Trial notes on a nanobody against a Campylobacter concisus periplasmic protein

The target was a periplasmic protein from Campylobacter concisus; the sequence used may be one domain of it.

Target sequence: MNKIRFLVMLLFIVCSTYAKDINLTGFYKNEPCNISIEITKNTNKAKYFYKIVDNNQTKSQGYISSIKSNGEGEFYIKFKKIDGMYENGSIVIQNYGNSMNEYNHFEDCDSKYLKFDK

Starting nanobody, the first current lead: QVQLVESGGGLVQAGGSLRLSCAASGNVFGLSTVGWYRQTPGSQRELVATIDNVNSDYAGNTNYVDSVKGRFTISGDNAKNTVYLQMSSLKPEDTAVYYCNLTRVVVSTGGLYDYWGQGTQVTVSS

Structure prediction before any mutation:
Amino acid sequence: MNKIRFLVMLLFIVCSTYAKDINLTGFYKNEPCNISIEITKNTNKAKYFYKIVDNNQTKSQGYISSIKSNGEGEFYIKFKKIDGMYENGSIVIQNYGNSMNEYNHFEDCDSKYLKFDK
Amino acid sequence: QVQLVESGGGLVQAGGSLRLSCAASGNVFGLSTVGWYRQTPGSQRELVATIDNVNSDYAGNTNYVDSVKGRFTISGDNAKNTVYLQMSSLKPEDTAVYYCNLTRVVVSTGGLYDYWGQGTQVTVSS
Repeated sequence: MNKIRFLVMLLFIVCSTYAKDINLTGFYKNEPCNISIEITKNTNKAKYFYKIVDNNQTKSQGYISSIKSNGEGEFYIKFKKIDGMYENGSIVIQNYGNSMNEYNHFEDCDSKYLKFDK
Repeated sequence: QVQLVESGGGLVQAGGSLRLSCAASGNVFGLSTVGWYRQTPGSQRELVATIDNVNSDYAGNTNYVDSVKGRFTISGDNAKNTVYLQMSSLKPEDTAVYYCNLTRVVVSTGGLYDYWGQGTQVTVSS
């Protein structure tokens, strides 16, 4: 075996170990607004299921159908109509729009962006 | 750190068209809103158009002020980190300095970065 073939095999191994297997599962809490996001993984379907609870009432739940990565540890996630970002154990979601596109997902919460931590 | 550079302004006759570009240097991925604003001397900046989530696979909602609906189109190209404002059927009252604005969330803090370009002049002659 020549040194070039060994080096190429080593690079493939390194690439595999540096390819990030993201695991979104967990319980994420926004304490100020008493909102939580629980994410579980259905291994049979290789899909994430989410449940968003607002003050002890289920606000939204379903499968996460859309996850997009920038390759640098940031993930865009869509919870039905609610837009979110994941990075390093935290999720931020957009609560409300702007003056040209008004919506409000969590009416009792004043922040435009809501941070959720494990 | 993101820097925004507008381009594509100029002089055009009424009824003409221009395409403005807002090129970003840096990470604009994810929860972001790009807005085009315009300003005439002695007035406040006016929001003209917005696009949310300028990711090509999940193009967000586009929105326009009433005075430009049907004439202006905002769009994005994530591969080029660029947002466009296609302006058609231009009127003298569209004459202004056009600015692009980017608002981007910081996941680690839940806070916002807010960036402005330097502007590009659009002049519509009658």

Every structure here was modelled and every effect on binding was computed from such models, so all of it should be read as prediction, not measurement.

Trial 1 combined three mutations in the binder, L31F, Y58G and G110D (residues are counted straight along the chain). Together they were predicted to weaken binding by a large margin, and the current lead stayed as it was. L31, in CDR1, had packed against target residues D83, G84, M85, V92, I93 and Y113. Y58 in CDR2 only grazed the target's Y76, and G110 in CDR3 lay lightly against V92 and K115. The model of the variant was too uncertain to show what replaced these contacts. One possible reason is that the bulkier, flat ring of phenylalanine fitted poorly where leucine had been snug, but the three mutations cannot be separated.

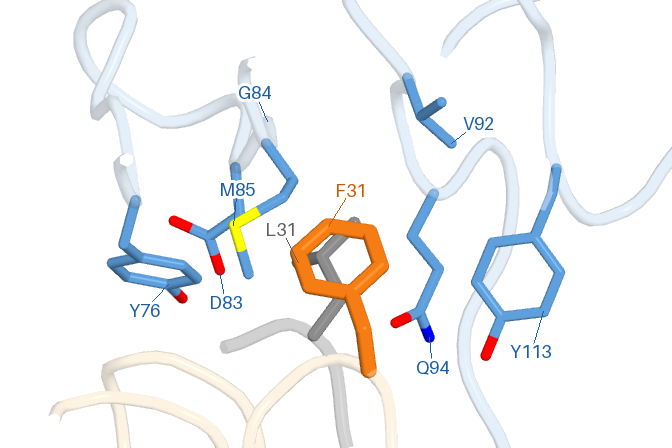
This close-up of L31F shows the old side chain in gray, the new one in orange and target residues including D83, M85, V92 and Y113 in blue. Throughout, dashed lines are the polar contacts of just the one model drawn; some don't hold up in repeat predictions, and the text doesn't count them.

Trial 2 started again from the same lead and paired N53H in CDR2 with G110K in CDR3. A plain loss in predicted binding followed, and neither mutation was kept. N53 had rested against the target's Y76 and hydrogen-bonded to its D83, while G110 made only slight contact with V92 and K115. No reliable arrangement was obtained for the new side chains. The larger histidine ring may not have preserved the hydrogen bond that the small asparagine made to D83, though G110K could equally have been at fault.

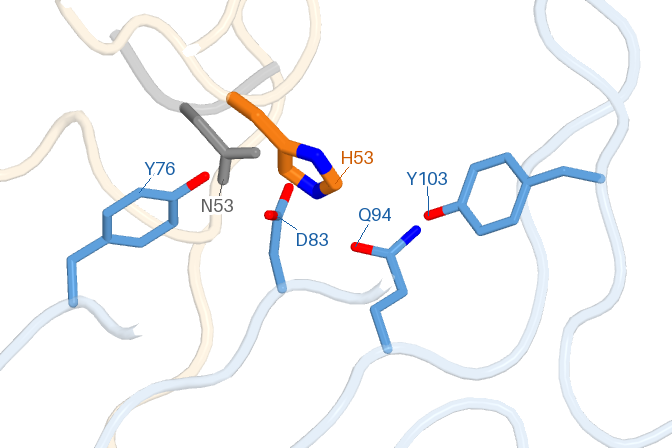
The close-up shows N53H with target residues Y76, D83, Q94 and Y103.

Trial 3 tested L31I together with V107L, two swaps between greasy side chains. The pair was predicted to weaken binding greatly, so the lead did not change. L31 had its broad packing against D83, G84, M85, V92, I93 and Y113 of the target, and V107, in CDR3, packed on M85, E87, S90 and V92. The variant's pose could not be trusted, so its contacts are unknown. Since both positions stayed greasy, the likelier problem was shape: the side chains may have been too closely fitted to tolerate even a modest change in branching or length.

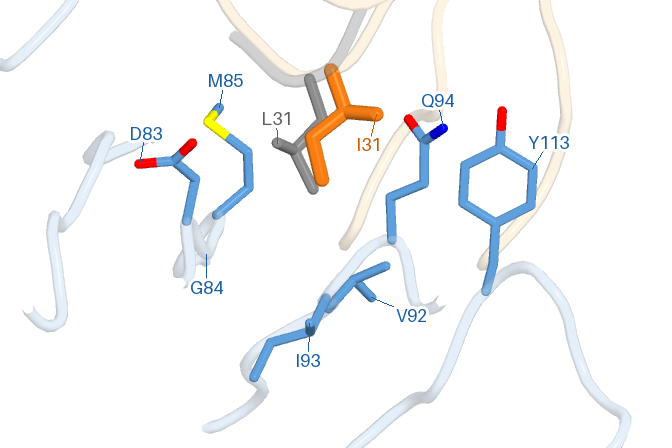
The close-up shows L31I among target residues D83, G84, M85, V92, I93, Q94 and Y113.

Trial 4 brought N27T in CDR1 together with V107I and L112I in CDR3. Again the computed result was a large loss, and the trio was dropped. N27 had hydrogen-bonded to the target's E74, V107 had packed on M85, E87, S90 and V92, and L112 had packed on Y113. What the three new residues did is unclear, because the model did not settle on a dependable pose. V107I added a little bulk and L112I moved the branch of the side chain, so a disturbed fit in CDR3 is a reasonable guess, with the share of N27T unknown.

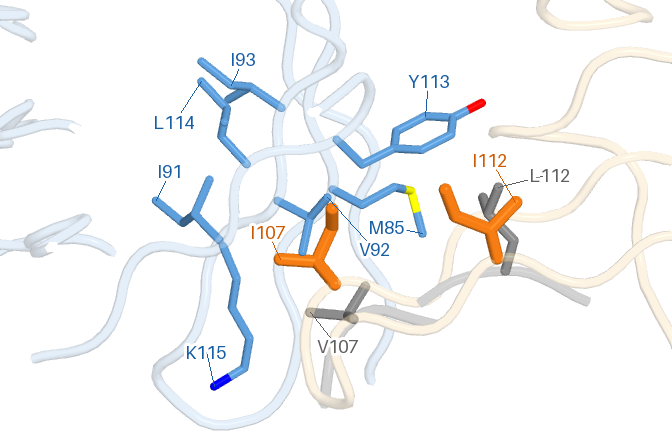
V107I and L112I are shown close up, with the variant laid onto the earlier design's pose, near target residues M85, V92, Y113 and K115.

Trial 5 changed two neighbors in CDR1, F29I and G30K. Binding was predicted to be much weaker, and the current lead was retained. F29 had covered a wide patch of the target, touching K68, S69, N70, E74, F75, Y76 and M85, whereas G30 made only a slight contact with M85. The variant gave no pose firm enough to read. Isoleucine is smaller than phenylalanine and has no ring, so it probably covered less of that patch; the effect of the lysine was not isolated.

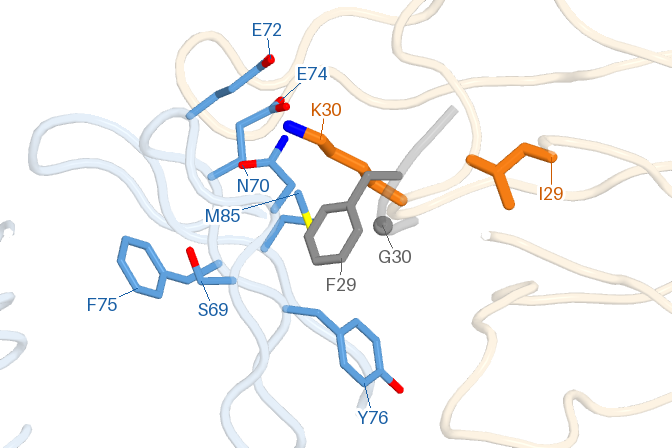
F29I and G30K are shown close up, with the variant laid onto the earlier design's pose, near target residues S69, N70, E74, Y76 and M85.

Trial 6 joined L31F with T109V, a CDR3 mutation. The pair was predicted to weaken binding, by a plain rather than a large amount, and was not carried forward. L31 began with the same target neighbors as before, D83, G84, M85, V92, I93 and Y113, and T109 just met K115. The new contacts could not be modelled reliably. L31F had now appeared in two losing combinations, which fits the idea that the larger ring was poorly accommodated, without proving it.

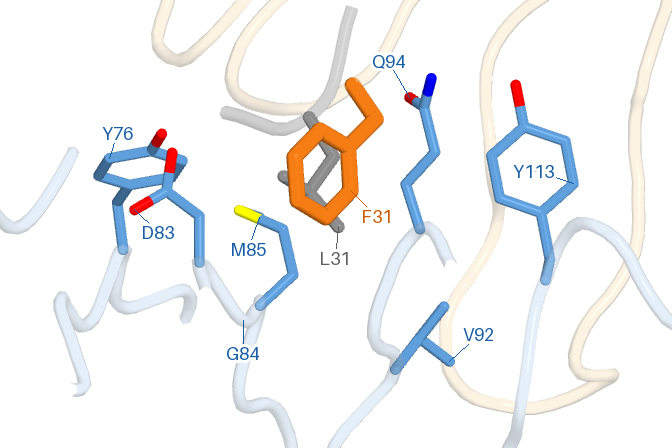
The close-up shows L31F with target residues Y76, D83, G84, M85, V92, Q94 and Y113.

Trial 7 paired D57G in CDR2 with Y113K in CDR3. This combination was predicted to strengthen binding and became the current lead, so G57 and K113 were carried forward. The contacts do not explain the gain. D57 had packed on the target's K68 and formed a salt bridge with it, whereas G57 only brushed that lysine. The binder's residue 113 had no steady contact with the target either as tyrosine or as lysine. On paper a favorable charge pair was lost, and nothing visible at the interface replaced it.

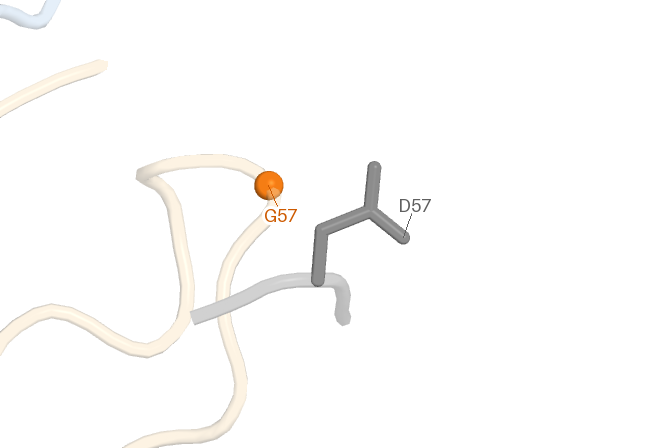
D57G is shown close up with the old binder laid onto the new pose, and no target residue is close enough to be drawn.

Trial 8, built on that new lead, put F29H in CDR1 alongside L112M in CDR3. The two were predicted to cost a great deal of binding, and the lead was unchanged. F29 still spanned target residues K68, S69, N70, E74, F75, Y76 and M85, and L112 still packed on Y113. The replacement contacts could not be determined with confidence. Histidine keeps a ring, but a smaller and more polar one, which may have suited this broad contact less well than phenylalanine did.

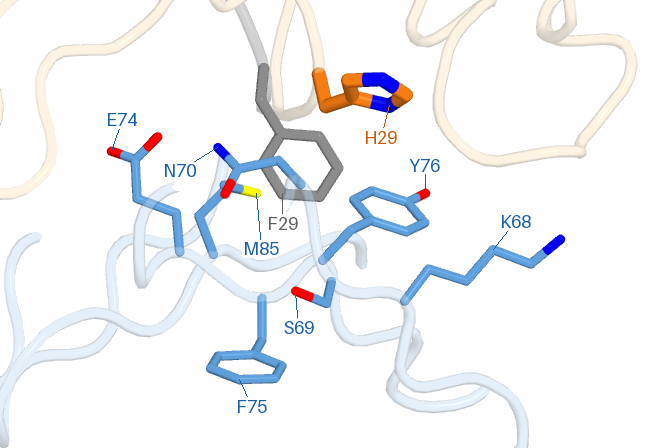
The close-up shows F29H with target residues K68, S69, N70, E74, F75, Y76 and M85.

Trial 9 made three mutations at once: N27Y and V28T in CDR1, and V105P in CDR3. A predicted gain followed, and all three entered the current lead. The hydrogen bond from N27 to E74 gave way to a tyrosine that packed on the target's N70 and hydrogen-bonded to Y76. V28 had made no steady contact; T28 packed on N70, and its backbone hydrogen-bonded to the backbone of N70 and to Y76. P105 kept the packing on V92 and Y113 that V105 had made. The pose also shifted: V2 reached E72, T33 hydrogen-bonded to K112 and D52 packed on G97, while F29 gave up K68, N70 and E74. Tyrosine's greater size and its hydroxyl group probably helped, but the trial did not separate it from its partners.

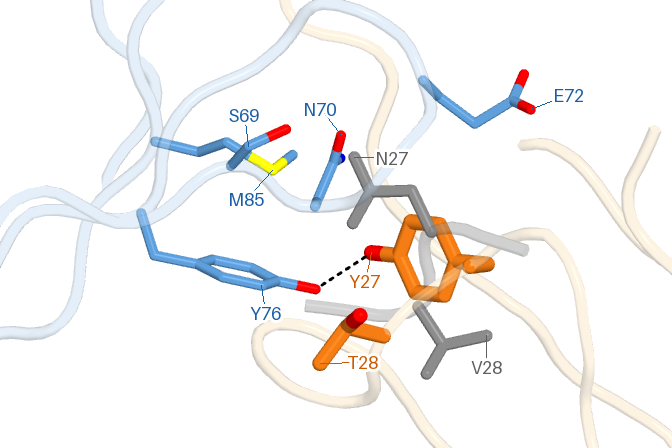
N27Y and V28T are shown close up with the old binder laid onto the new pose, near target residues S69, N70, E72, Y76 and M85.

Trial 10 tried T33R in CDR1 with R104G in CDR3. Predicted binding fell sharply, and the lead remained in place. T33 had hydrogen-bonded to the target's K112, and R104 had formed a salt bridge with E74. No trustworthy pose emerged for the variant. Glycine has no charge with which to answer E74, so losing that salt bridge is a likely part of the cost, alongside whatever T33R did.

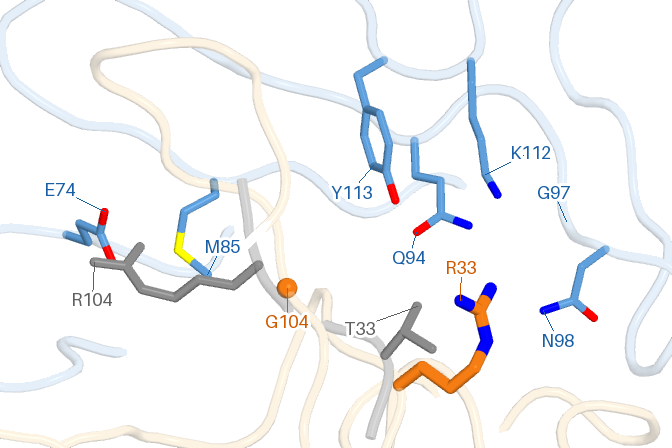
The close-up shows T33R and R104G with target residues including E74, Q94, N98, K112 and Y113.

Trial 11 carried L31P, T33F and D52E, spread over CDR1 and CDR2. The result was a large predicted loss, with none of the three kept. In the shifted pose L31 packed on target residues Y76, D83, G84, M85, Q94 and Y113, and T33 hydrogen-bonded to K112. D52 formed a salt bridge with K112, hydrogen bonds to Q94 and to the backbone of N98, and packing against G97 and N98. The variant's own contacts were not resolved. Proline is smaller and stiffer than leucine and may have filled the site at 31 poorly, but the other two mutations also touched working positions.

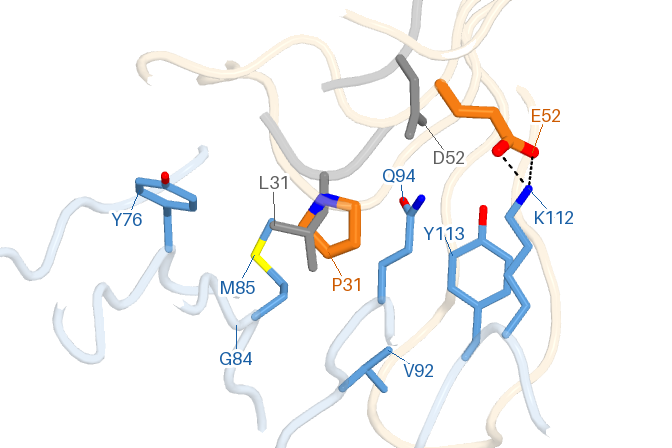
The close-up shows L31P and D52E with target residues Y76, G84, M85, V92, Q94, K112 and Y113.

Trial 12 combined S32G in CDR1 with T50H in CDR2. The pair was predicted to strengthen binding and was carried forward as the current lead. Residue 32 skimmed the target's Y113 both before and after. T50 had barely reached N98, whereas H50 hydrogen-bonded to it. Two contacts disappeared, the hydrogen bond from T33 to K112 and the packing of D52 on G97. The larger, polar histidine offers a plausible reason for the gain, though S32G was never tested apart from it.

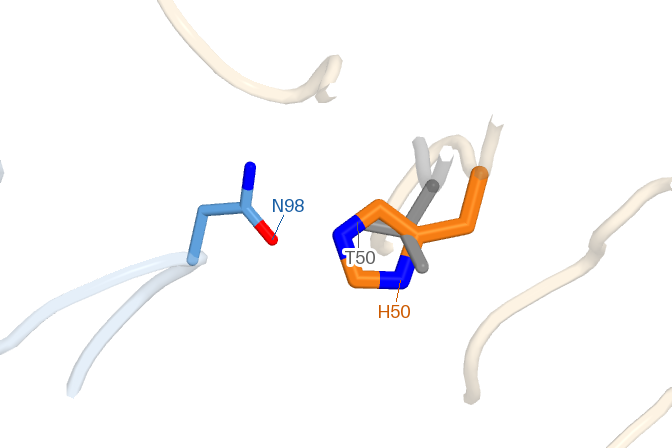
The close-up shows T50H beside target residue N98.

Trial 13 set Y58I in CDR2 beside T109P in CDR3. It was predicted to weaken binding by a wide margin, and the lead was not replaced. Y58 had packed on the target's Y103, which I58 hardly met. P109 gained a backbone hydrogen bond to K115, and V107 gained another, but the one from S108 was lost. L31 also picked up M85 and H50 packed on N98, while V2 let go of E72. Losing the contact between two aromatic residues, Y58 and Y103, may have outweighed these gains, although T109P clouds the comparison.

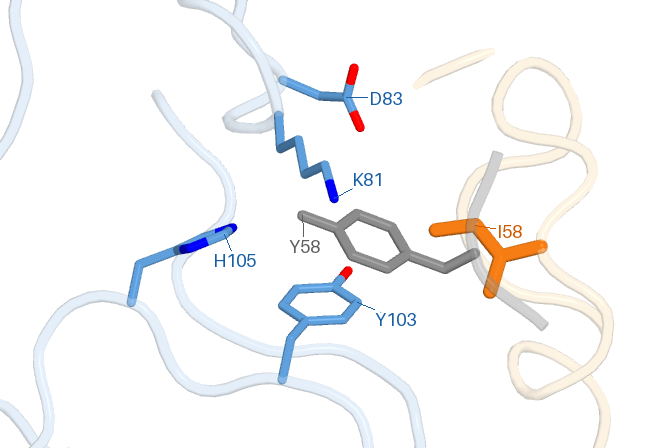
The close-up shows Y58I with target residues K81, D83, Y103 and H105.

Trial 14 introduced L31R in CDR1 and G110Y in CDR3. A large predicted loss was the outcome, so the lead stood. L31 had been packing on the target's Y76, D83 and G84, and G110 was in light contact with K115. Neither new side chain could be placed with confidence. A long, charged arginine is a poor substitute for a compact, greasy leucine, which may be why the packing suffered, but G110Y was changed at the same time.

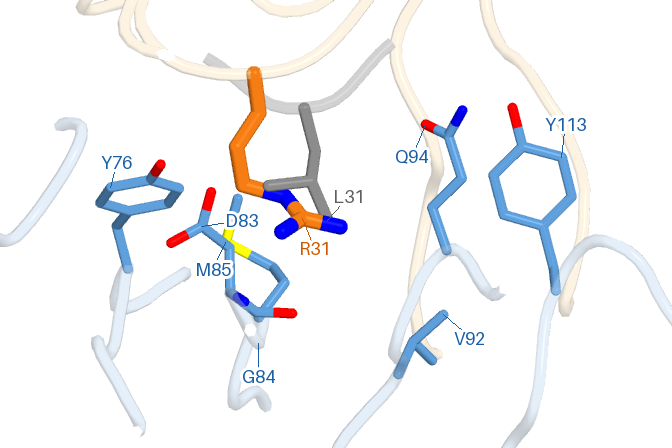
The close-up shows L31R with target residues Y76, D83, G84, M85, V92, Q94 and Y113.

Trial 15 paired Y27N in CDR1 with D52E in CDR2. The computed effect was much weaker binding, and both were discarded. This time the new contacts could be read. N27 still packed on the target's N70 but lost the hydrogen bond to Y76. E52 kept the salt bridge with K112 and the hydrogen bonds to Q94 and the backbone of N98, and it added a side-chain hydrogen bond to N98 and packing on G97. L31 gained M85, V92 and I93, yet T28 lost both of its backbone hydrogen bonds and V2 lost E72. The smaller asparagine may have anchored this end of CDR1 less firmly than tyrosine.

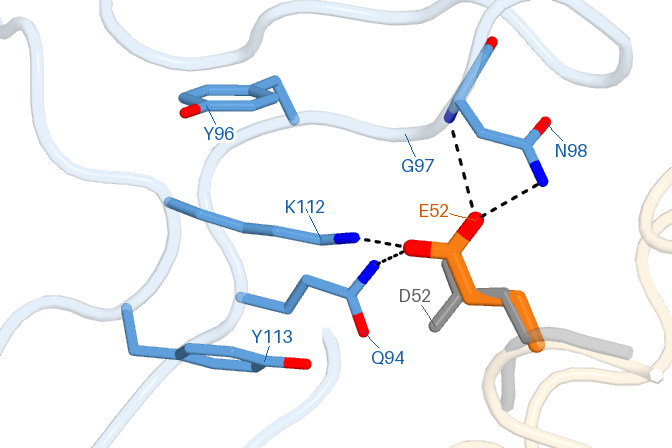
The close-up shows D52E with target residues Q94, Y96, G97, N98, K112 and Y113.

Trial 16 altered Y27E, L31Y and R104Y together, two in CDR1 and one in CDR3. Binding was predicted to weaken greatly, leaving the lead untouched. Y27 had packed on the target's N70 and hydrogen-bonded to Y76, L31 had packed on Y76, D83 and G84, and R104 had held its salt bridge with E74. The new arrangement was too uncertain to describe. Tyrosine at 104 carries no positive charge to pair with E74, one likely cost among three overlapping changes.

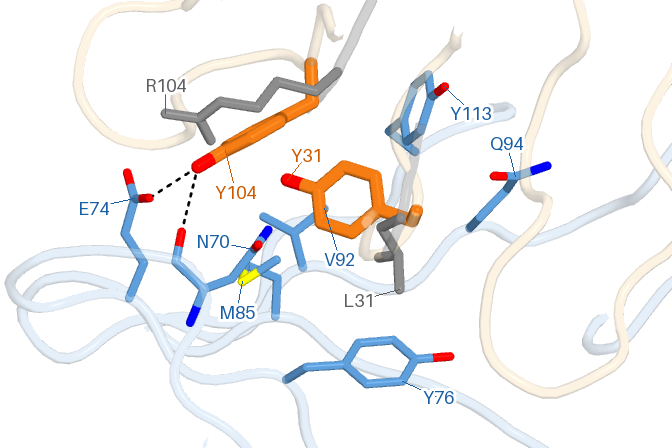
The close-up shows L31Y and R104Y with target residues N70, E74, Y76, M85, V92, Q94 and Y113.

With the trials finished, the best design was the lead from trial 12, carrying N27Y, V28T, S32G, T50H, D57G, V105P and Y113K. It was predicted to bind far more strongly than the starting nanobody.

Final design: QVQLVESGGGLVQAGGSLRLSCAASGYTFGLGTVGWYRQTPGSQRELVAHIDNVNSGYAGNTNYVDSVKGRFTISGDNAKNTVYLQMSSLKPEDTAVYYCNLTRPVVSTGGLKDYWGQGTQVTVSS

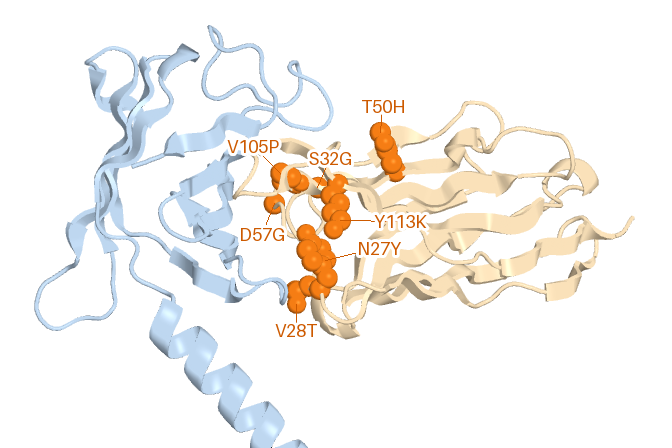
The whole final complex is shown with the target in pale blue, the binder in pale orange and the side chains that differ from the start as orange spheres.

Taken together, the predictions favored a binder that met this target with fitted greasy side chains and a few well-placed polar ones. Position 31 favored leucine: phenylalanine, isoleucine, proline, arginine and tyrosine all appeared in losing trials. Phenylalanine at 29, valine at 107 and leucine at 112 likewise did better than their tested replacements, even similar ones. At 27 a tyrosine that could reach N70 and Y76 looked best, and at 58 a tyrosine facing Y103.

Charge and hydrogen bonding mattered too. Arginine at 104 paired with E74, and neither glycine nor tyrosine could replace that charge. Aspartate at 52 served K112, Q94 and N98; glutamate kept those contacts in trial 15, yet both trials containing it lost. Asparagine at 53 hydrogen-bonded to D83 and Q94 in the final model, and histidine at 50 to N98. Glycine at 110 was best left alone, since aspartate, lysine and tyrosine there all came with losses.

The doubt is that every trial changed at least two residues, so no single mutation was proven responsible. The safest reading is to keep the contacts at 29, 31, 52, 58, 104 and 107, avoid resizing the greasy side chains or removing the charge at 104, and test the gains at 27, 50 and 57 one at a time.